Antibody Fv variants against a peptidase S24-like protein

The target was a peptidase S24-like protein from Eubacteriales.

Target sequence: MRNTSLEEELRSGKTCVSTTVGDSMEPMLRNRKDTIIIEPVHGRLKRYDLPLYRRPDGKYVLHRILHVKKNGYVICGDNRWWKENVPDEWIVGVVTEFYRGEEHIYITDRKYRLYVHLWCDFFWIRVLILRVKHILQRIKKK

Starting Fv, numbered sequentially along each chain: VH: QVQLVQSGAEVKKPGSSVKVSCKASGGTFSSADIHWVRQAPGQGLEWIGRIKVSDGETNYNQKFKGRATITADKSTSTAYMELSSLRSEDTAVYYCARDLGIPLRIFGYWGQGTLVTVSS VL: QIQLTQSPSSLSASVGDRVTITCSASSSVYSVYWYQQKPGKAPKAWIYYTDNLVSGVPSRFSGSGSGTDYTLTISSLQPEDFATYYCQQKYGPLVTFGGGTKVEIK

Predicted starting complex, target first:
Amino acid sequence: MRNTSLEEELRSGKTCVSTTVGDSMEPMLRNRKDTIIIEPVHGRLKRYDLPLYRRPDGKYVLHRILHVKKNGYVICGDNRWWKENVPDEWIVGVVTEFYRGEEHIYITDRKYRLYVHLWCDFFWIRVLILRVKHILQRIKKK
Amino acid sequence: QVQLVQSGAEVKKPGSSVKVSCKASGGTFSSADIHWVRQAPGQGLEWIGRIKVSDGETNYNQKFKGRATITADKSTSTAYMELSSLRSEDTAVYYCARDLGIPLRIFGYWGQGTLVTVSS
Amino acid sequence: QIQLTQSPSSLSASVGDRVTITCSASSSVYSVYWYQQKPGKAPKAWIYYTDNLVSGVPSRFSGSGSGTDYTLTISSLQPEDFATYYCQQKYGPLVTFGGGTKVEIK
């Protein structure tokens, strides 16, 4: 039940269920706590979508679209400030709903959309918050 | 095993309101999506709306333009659908429904239906 | 809002016939769900994610399609298959049903 098996099912047109791994989509999707539902992609994705994509080095990444370009996307993790250009051909699926613990969340929910718009549209505020969090973590270590 | 038991048949006059209940047993009610679907005599299924019990978020079919109100009571494991300003064309069997969860996500649990008759 | 159009609205067929029911969406959807309903009863879950049979559904039933065009097929119609069939789609929590296809004995 590896990422390769997941990609094969998605390419065959099947919906897949997976547990989140990593902290790059926190605070919304928590490392090893939340369950995501990934659908096959039928065309171009939109701003704020949450694609699963595979980099040339074979690494699978789940990050959020900030901007749509002619032949790709500008993507960033919710818990990150560095952006990545991702071409269409790396896209293998898109999250349409998820369970945050026991709570079932659709990407169309008003509260979810509010989070996404605030976090993406005020990106410089996100950078400030993350940098302050990083500084505070350094102080606690010392 | 999930079971959905609805309130009994009702006869209403045009212009009035009806409130149908749907009591759930088995499964976890607090995390449920409860949907309401109606079926006029000899006609097809028509989705009315849903409630996410965990936070009370609702979504409605635009056709019902604020006439429908869906609520839930966690303490009694009961969902409600209220339809106001009733018309004769609102005569139908009203169902509550719940999906089978992951992975199937299809409505597998249905109430027995509540006939609402609107006549002058 | 996505609309689903089923064709035909009704059909008459004999036991043993191959029956095909179509469901067309007004815009592209990921998958459809199918329900069987007999008179006086609530609908029964039948096919999920376009082509997966719910447990207990006979193998003579199949589903297919993608994008806007979906079908339900009964390879050899049996007496217990005379019912009305509905397709359904989801967009997040929002649900749309097709108008139904009634399958009757010829």

All structures here were computer models, and each effect on binding was predicted from them, not measured.

The first design, VH D33F/VL Y30H, had lower predicted affinity than the starting Fv, which remained the reference. Originally, VH D33 had hydrogen-bonded to target Y106, and VL Y30 had rested against target E39, H42 and T96. The mutant could not be placed reliably on the target, so its contacts offered no explanation, and neither mutation could be blamed alone.

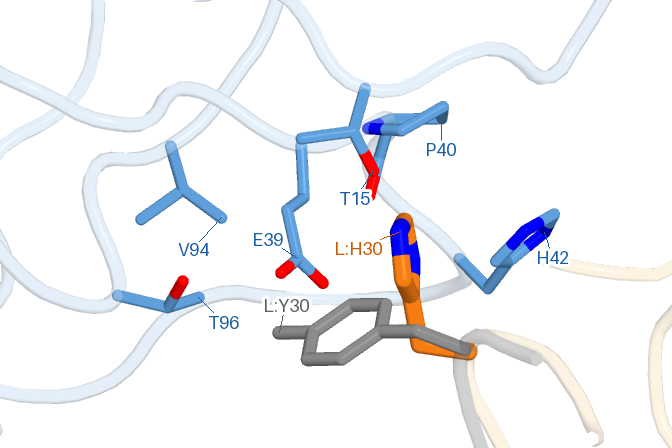
VL Y30H is shown with the old side chain in gray, the new one in orange and target residues, including E39, H42 and T96, in blue. Dashes in these pictures mark polar contacts in a single prediction; only those that persist from model to model count as bonds in the text.

VL Y30S/G92V was expected to enhance affinity and became the reference. In place of the tyrosine's packing, the small hydroxyl side chain of VL S30 hydrogen-bonded to target T15 and E39 and lay against P40. VL G92 had only grazed target Y106 and T108, whereas valine supplied a side chain to meet E97 and Y106. Elsewhere, hydrogen bonds appeared from VH D33 to target H104 and from VH E57 to the backbone of target K111. Better polar pairing and added packing were both plausible causes, but this design did not separate them.

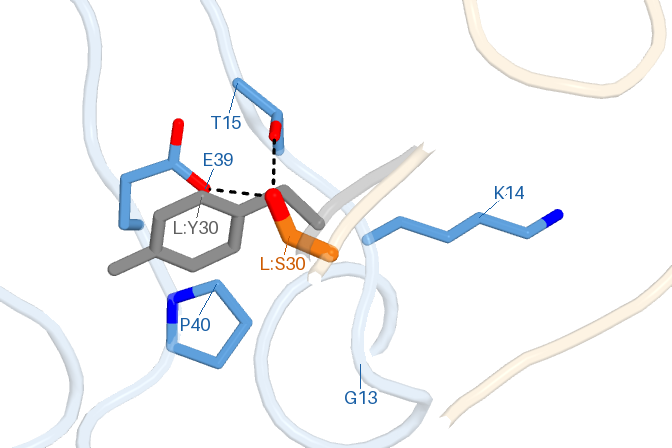
VL Y30S is shown near target T15, E39 and P40, with the old binder superimposed on the new pose.

VH P103G/VL V92Y was computed to be favorable, and both mutations were carried forward. VH P103, in CDR-H3, had made no consistent contact, but glycine formed a backbone hydrogen bond to target Y99. Unlike proline, glycine has an amide hydrogen and a flexible backbone, either of which might have allowed this. VL Y92 contacted target T96 and I107 instead of E97 and Y106. VH T28 and VH I102 also reached target E102, and VH S31 reached target E103, although the recently gained bonds to H104 and K111 disappeared. The share owed to each mutation was unknown.

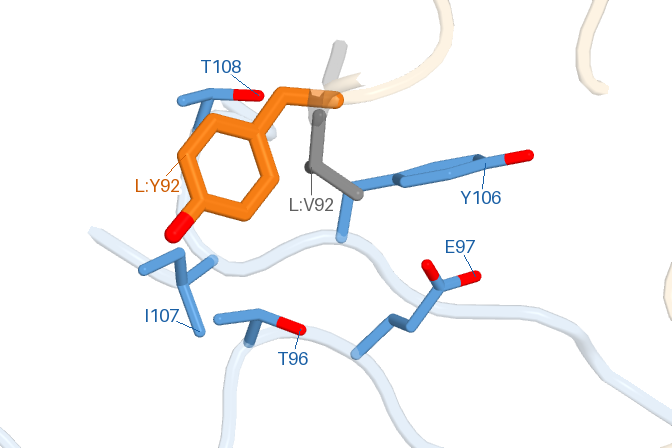
VL V92Y is shown among target T96, E97, Y106, I107 and T108.

With VL S30K, predicted affinity was much lower. Lysine lay against target E39 and bonded to the backbone of P40, but gave up the serine's hydrogen bonds to T15 and E39. A positive charge beside a glutamate might look attractive, yet no salt bridge formed. The site appeared to suit a short, well-placed hydroxyl better than a long charged chain.

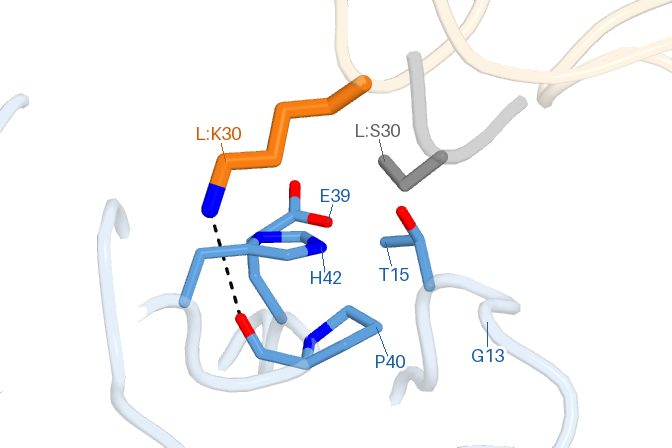
VL S30K is shown beside target T15, E39, P40 and H42.

VH L104W was expected to hurt binding. Leucine at this CDR-H3 position had just brushed target Y99, and tryptophan found no lasting contact. The larger ring therefore added no packing, though the contacts did not explain the penalty.

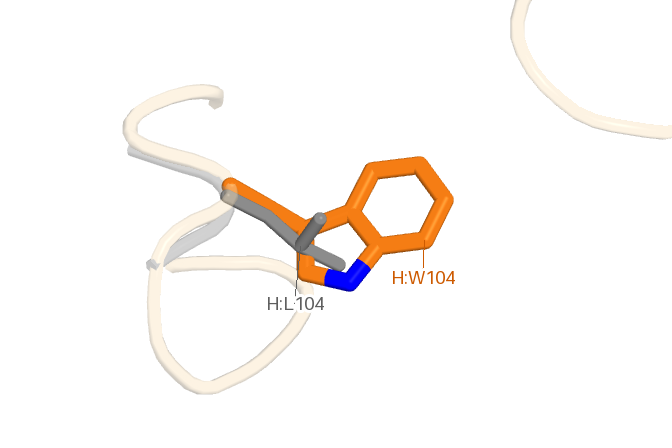
VH L104W is shown with no target residue near enough to draw.

The pair VH E57D/G103S was computed to be unfavorable. VH D57 kept the backbone hydrogen bond to target R110 and added a salt bridge with it, while staying near the like-charged D109. VH S103 preserved the backbone bond to target Y99 and touched V17, but its neighbor VH I102 lost contact with target T35. A shift in CDR-H3 may have outweighed the new contacts, although neither mutation was tested alone.

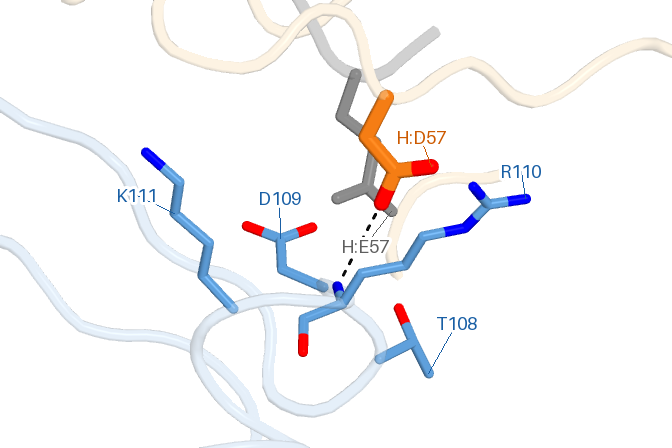
VH E57D is shown with target T108, D109, R110 and K111.

VH I102Y was expected to reduce affinity. Isoleucine had nestled against target T35, Y99 and E102. Tyrosine sat instead against G101 and E102, with a bond between its own backbone and that of G101. Other contacts rearranged: VH D99 and VH R105 picked up target Y99, while VH S31 lost packing with target E102 and VH R50 with target Y106. The compact, branched isoleucine probably fitted the surface around T35 and Y99 better than a long aromatic side chain.

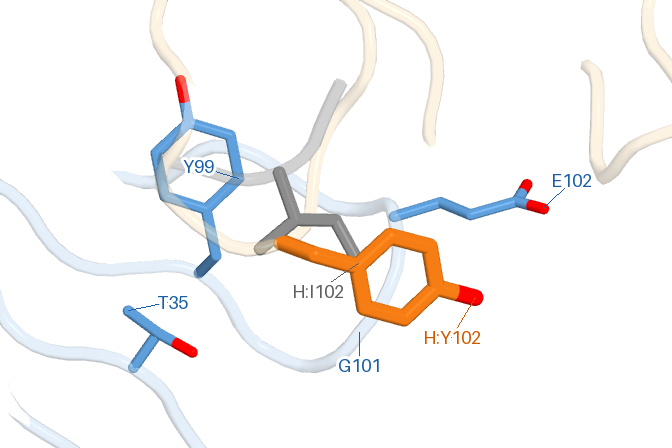
VH I102Y is shown near target T35, Y99, G101 and E102.

VH R105K/VL P93E left predicted affinity about unchanged, so the reference was kept. VH R105 had formed salt bridges with target E39 and E97. Lysine retained only the E97 bridge, along with the packing on I37 and E97. VL E93 still contacted target Y106, as proline had, and gained a hydrogen bond to T108, but brought negative charge close to D109. Gains and losses may have canceled, or each may have been small.

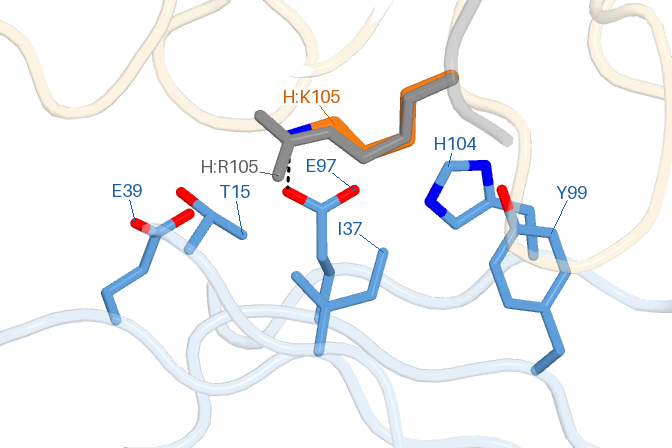
VH R105K is shown with target residues including I37, E39 and E97.

VH E57W/VL S30R was computed to be strongly unfavorable. In the reference, VH E57 had contacted target D109 and R110 and bonded to the R110 backbone, while VL S30 had bonded to target T15 and E39. No dependable binding geometry emerged for the mutant. Trouble from arginine would be consistent with the lysine result at VL 30, but the tryptophan could also have contributed.

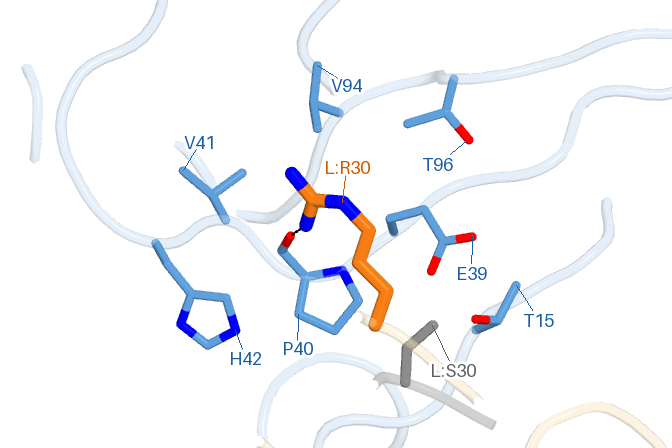
VL S30R is shown with target residues including T15, E39, P40 and H42.

Predicted affinity was lower for VH D55E/VL D51Q. VH D55 had scarcely reached target K111. The longer glutamate pressed against it and bonded to its backbone, but also came up against the negative D109. In CDR-L2, the salt bridge from VL D51 to target K14 became a hydrogen bond from neutral glutamine. VH R50 also lost its salt bridge with target D109 and its packing on Y106. Poorer charge pairing plausibly outweighed the contacts gained here and elsewhere.

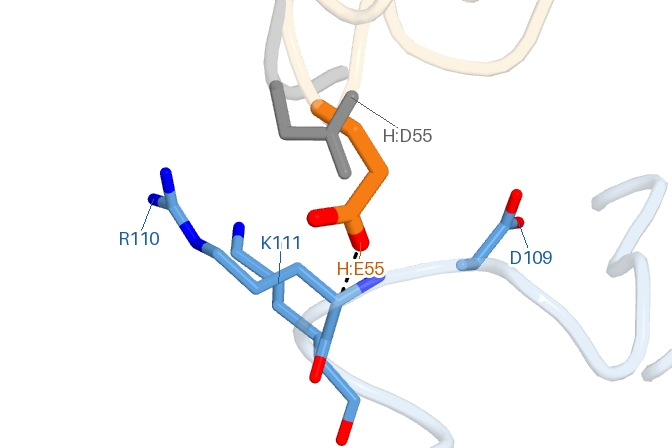
VH D55E is shown near target D109, R110 and K111, with the old binder overlaid on the new pose.

VH K52A/VL P93A was computed to be roughly neutral and was not adopted. Shortening VH K52 removed its salt bridges with target E103 and D109, leaving only a glancing contact with K111. However, target K111 gained a hydrogen bond from VH S54 and a salt bridge with VH D55, which may have compensated. VL A93 maintained the proline's contact with target Y106.

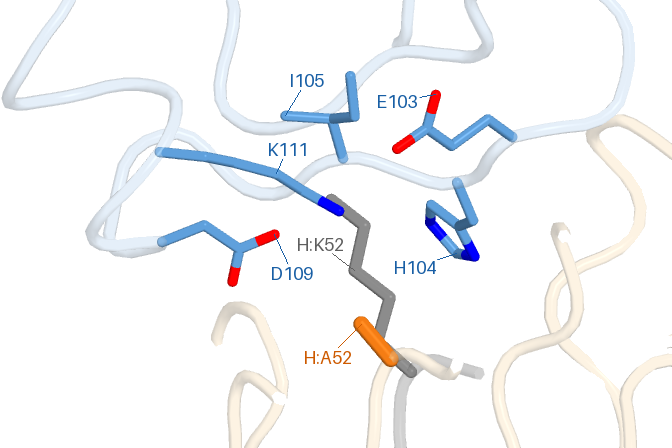
VH K52A is shown with target residues including E103, D109 and K111.

At the same positions, VH K52Q/VL P93M was expected to reduce affinity. VH Q52 traded the lysine's salt bridges for a hydrogen bond to the backbone of target H104, and VL M93 stayed against target Y106. No new contacts with target K111 arose this time. That could explain the difference from the alanine pair, although a cost from methionine could not be excluded.

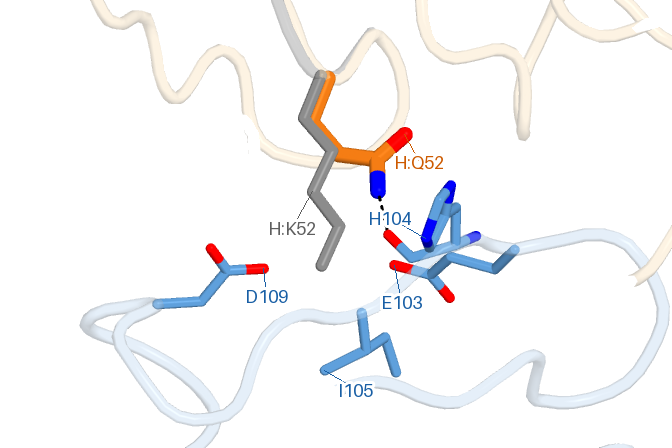
VH K52Q is shown beside target E103, H104, I105 and D109.

VL S30F gave lower predicted affinity. Phenylalanine lay against target E39 and P40, but its ring could not reproduce the serine's hydrogen bonds. VL S31 picked up a bond to target T15, while VH K52 lost its salt bridge with target E103. Packing alone seemed a poor substitute for polar pairing at VL 30.

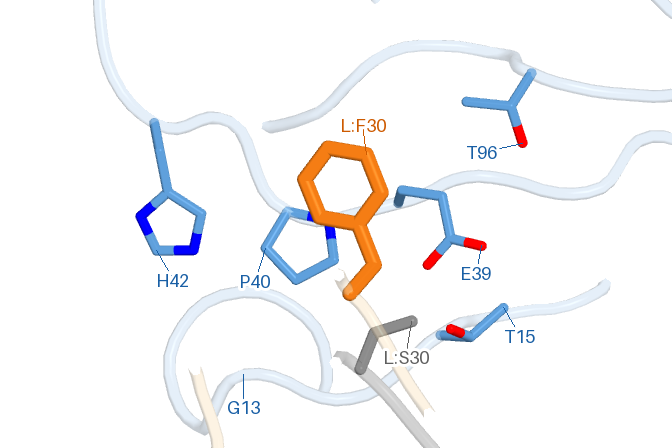
VL S30F is shown near target T15, E39, P40 and H42.

VL S30D/P93Y was expected to hurt binding. VL D30 hydrogen-bonded to target H42 instead of T15 and E39, and placed its negative charge beside E39. VL Y93 simply kept the contact with target Y106. Repulsion and lost bonds at VL 30 offered the readier explanation, but the design did not isolate them.

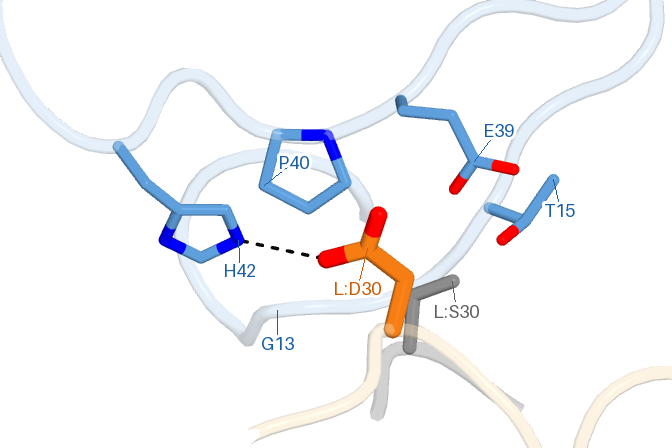
VL S30D is shown alongside target T15, E39, P40 and H42.

With VL Y92T, predicted affinity was higher, and this design became the reference. Tyrosine had leaned on target T96 and I107. Threonine returned to E97 and Y106, where the similarly shaped valine had sat, and added a hydrogen bond to E97. VH D33 and VH E57 regained their bonds to target H104 and the K111 backbone, and VH R50 bonded to the H104 backbone, though VH S31 lost contact with target E103. A small, branched polar residue apparently suited this site and may have let VH settle more closely.

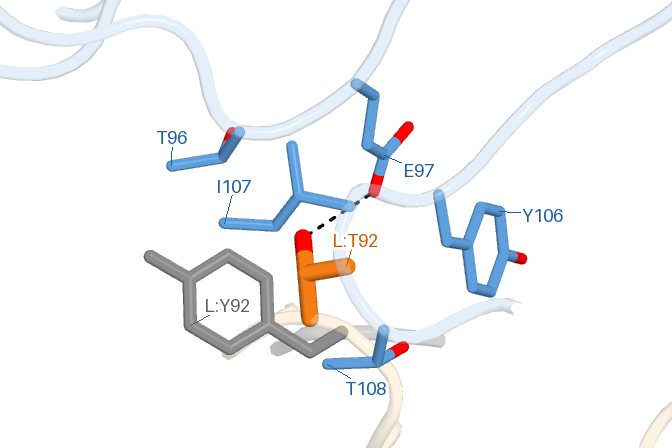
VL Y92T is shown among target T96, E97, Y106, I107 and T108.

The best design overall therefore carried VH P103G and VL Y30S/G92T. Its predicted affinity was far higher than that of the starting Fv, and its interface was modeled with moderate confidence.

Final Fv: VH: QVQLVQSGAEVKKPGSSVKVSCKASGGTFSSADIHWVRQAPGQGLEWIGRIKVSDGETNYNQKFKGRATITADKSTSTAYMELSSLRSEDTAVYYCARDLGIGLRIFGYWGQGTLVTVSS VL: QIQLTQSPSSLSASVGDRVTITCSASSSVSSVYWYQQKPGKAPKAWIYYTDNLVSGVPSRFSGSGSGTDYTLTISSLQPEDFATYYCQQKYTPLVTFGGGTKVEIK

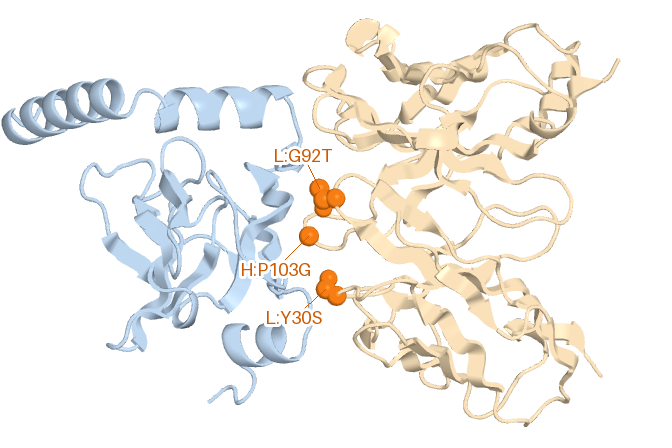
The final complex is shown with the target in pale blue, the binder in pale orange and side chains that differ from the start as orange spheres.

Against this target, the predictions favored small hydroxyl side chains in VL: serine at VL 30 to bond with target T15 and E39, and threonine at VL 92 to meet target E97 and Y106. In CDR-H3, they favored isoleucine at VH 102 against target T35 and Y99. Glycine at VH 103 offered its backbone to target Y99, though that position was only ever changed alongside another. Complementary charges surrounded these contacts, with VH R50 and VH K52 facing target D109, VH R105 and VL K90 facing target E97, and VL D51 facing target K14. Some latitude existed, since the pairs VH R105K/VL P93E and VH K52A/VL P93A were computed to be about neutral.

The predictions most clearly disfavored long, positive side chains at VL 30, and designs with aromatic or acidic residues there also fell behind. They likewise argued against large aromatics at VH 102 and VH 104, and against gaining new contacts at the expense of established hydrogen bonds, packing or charge pairs.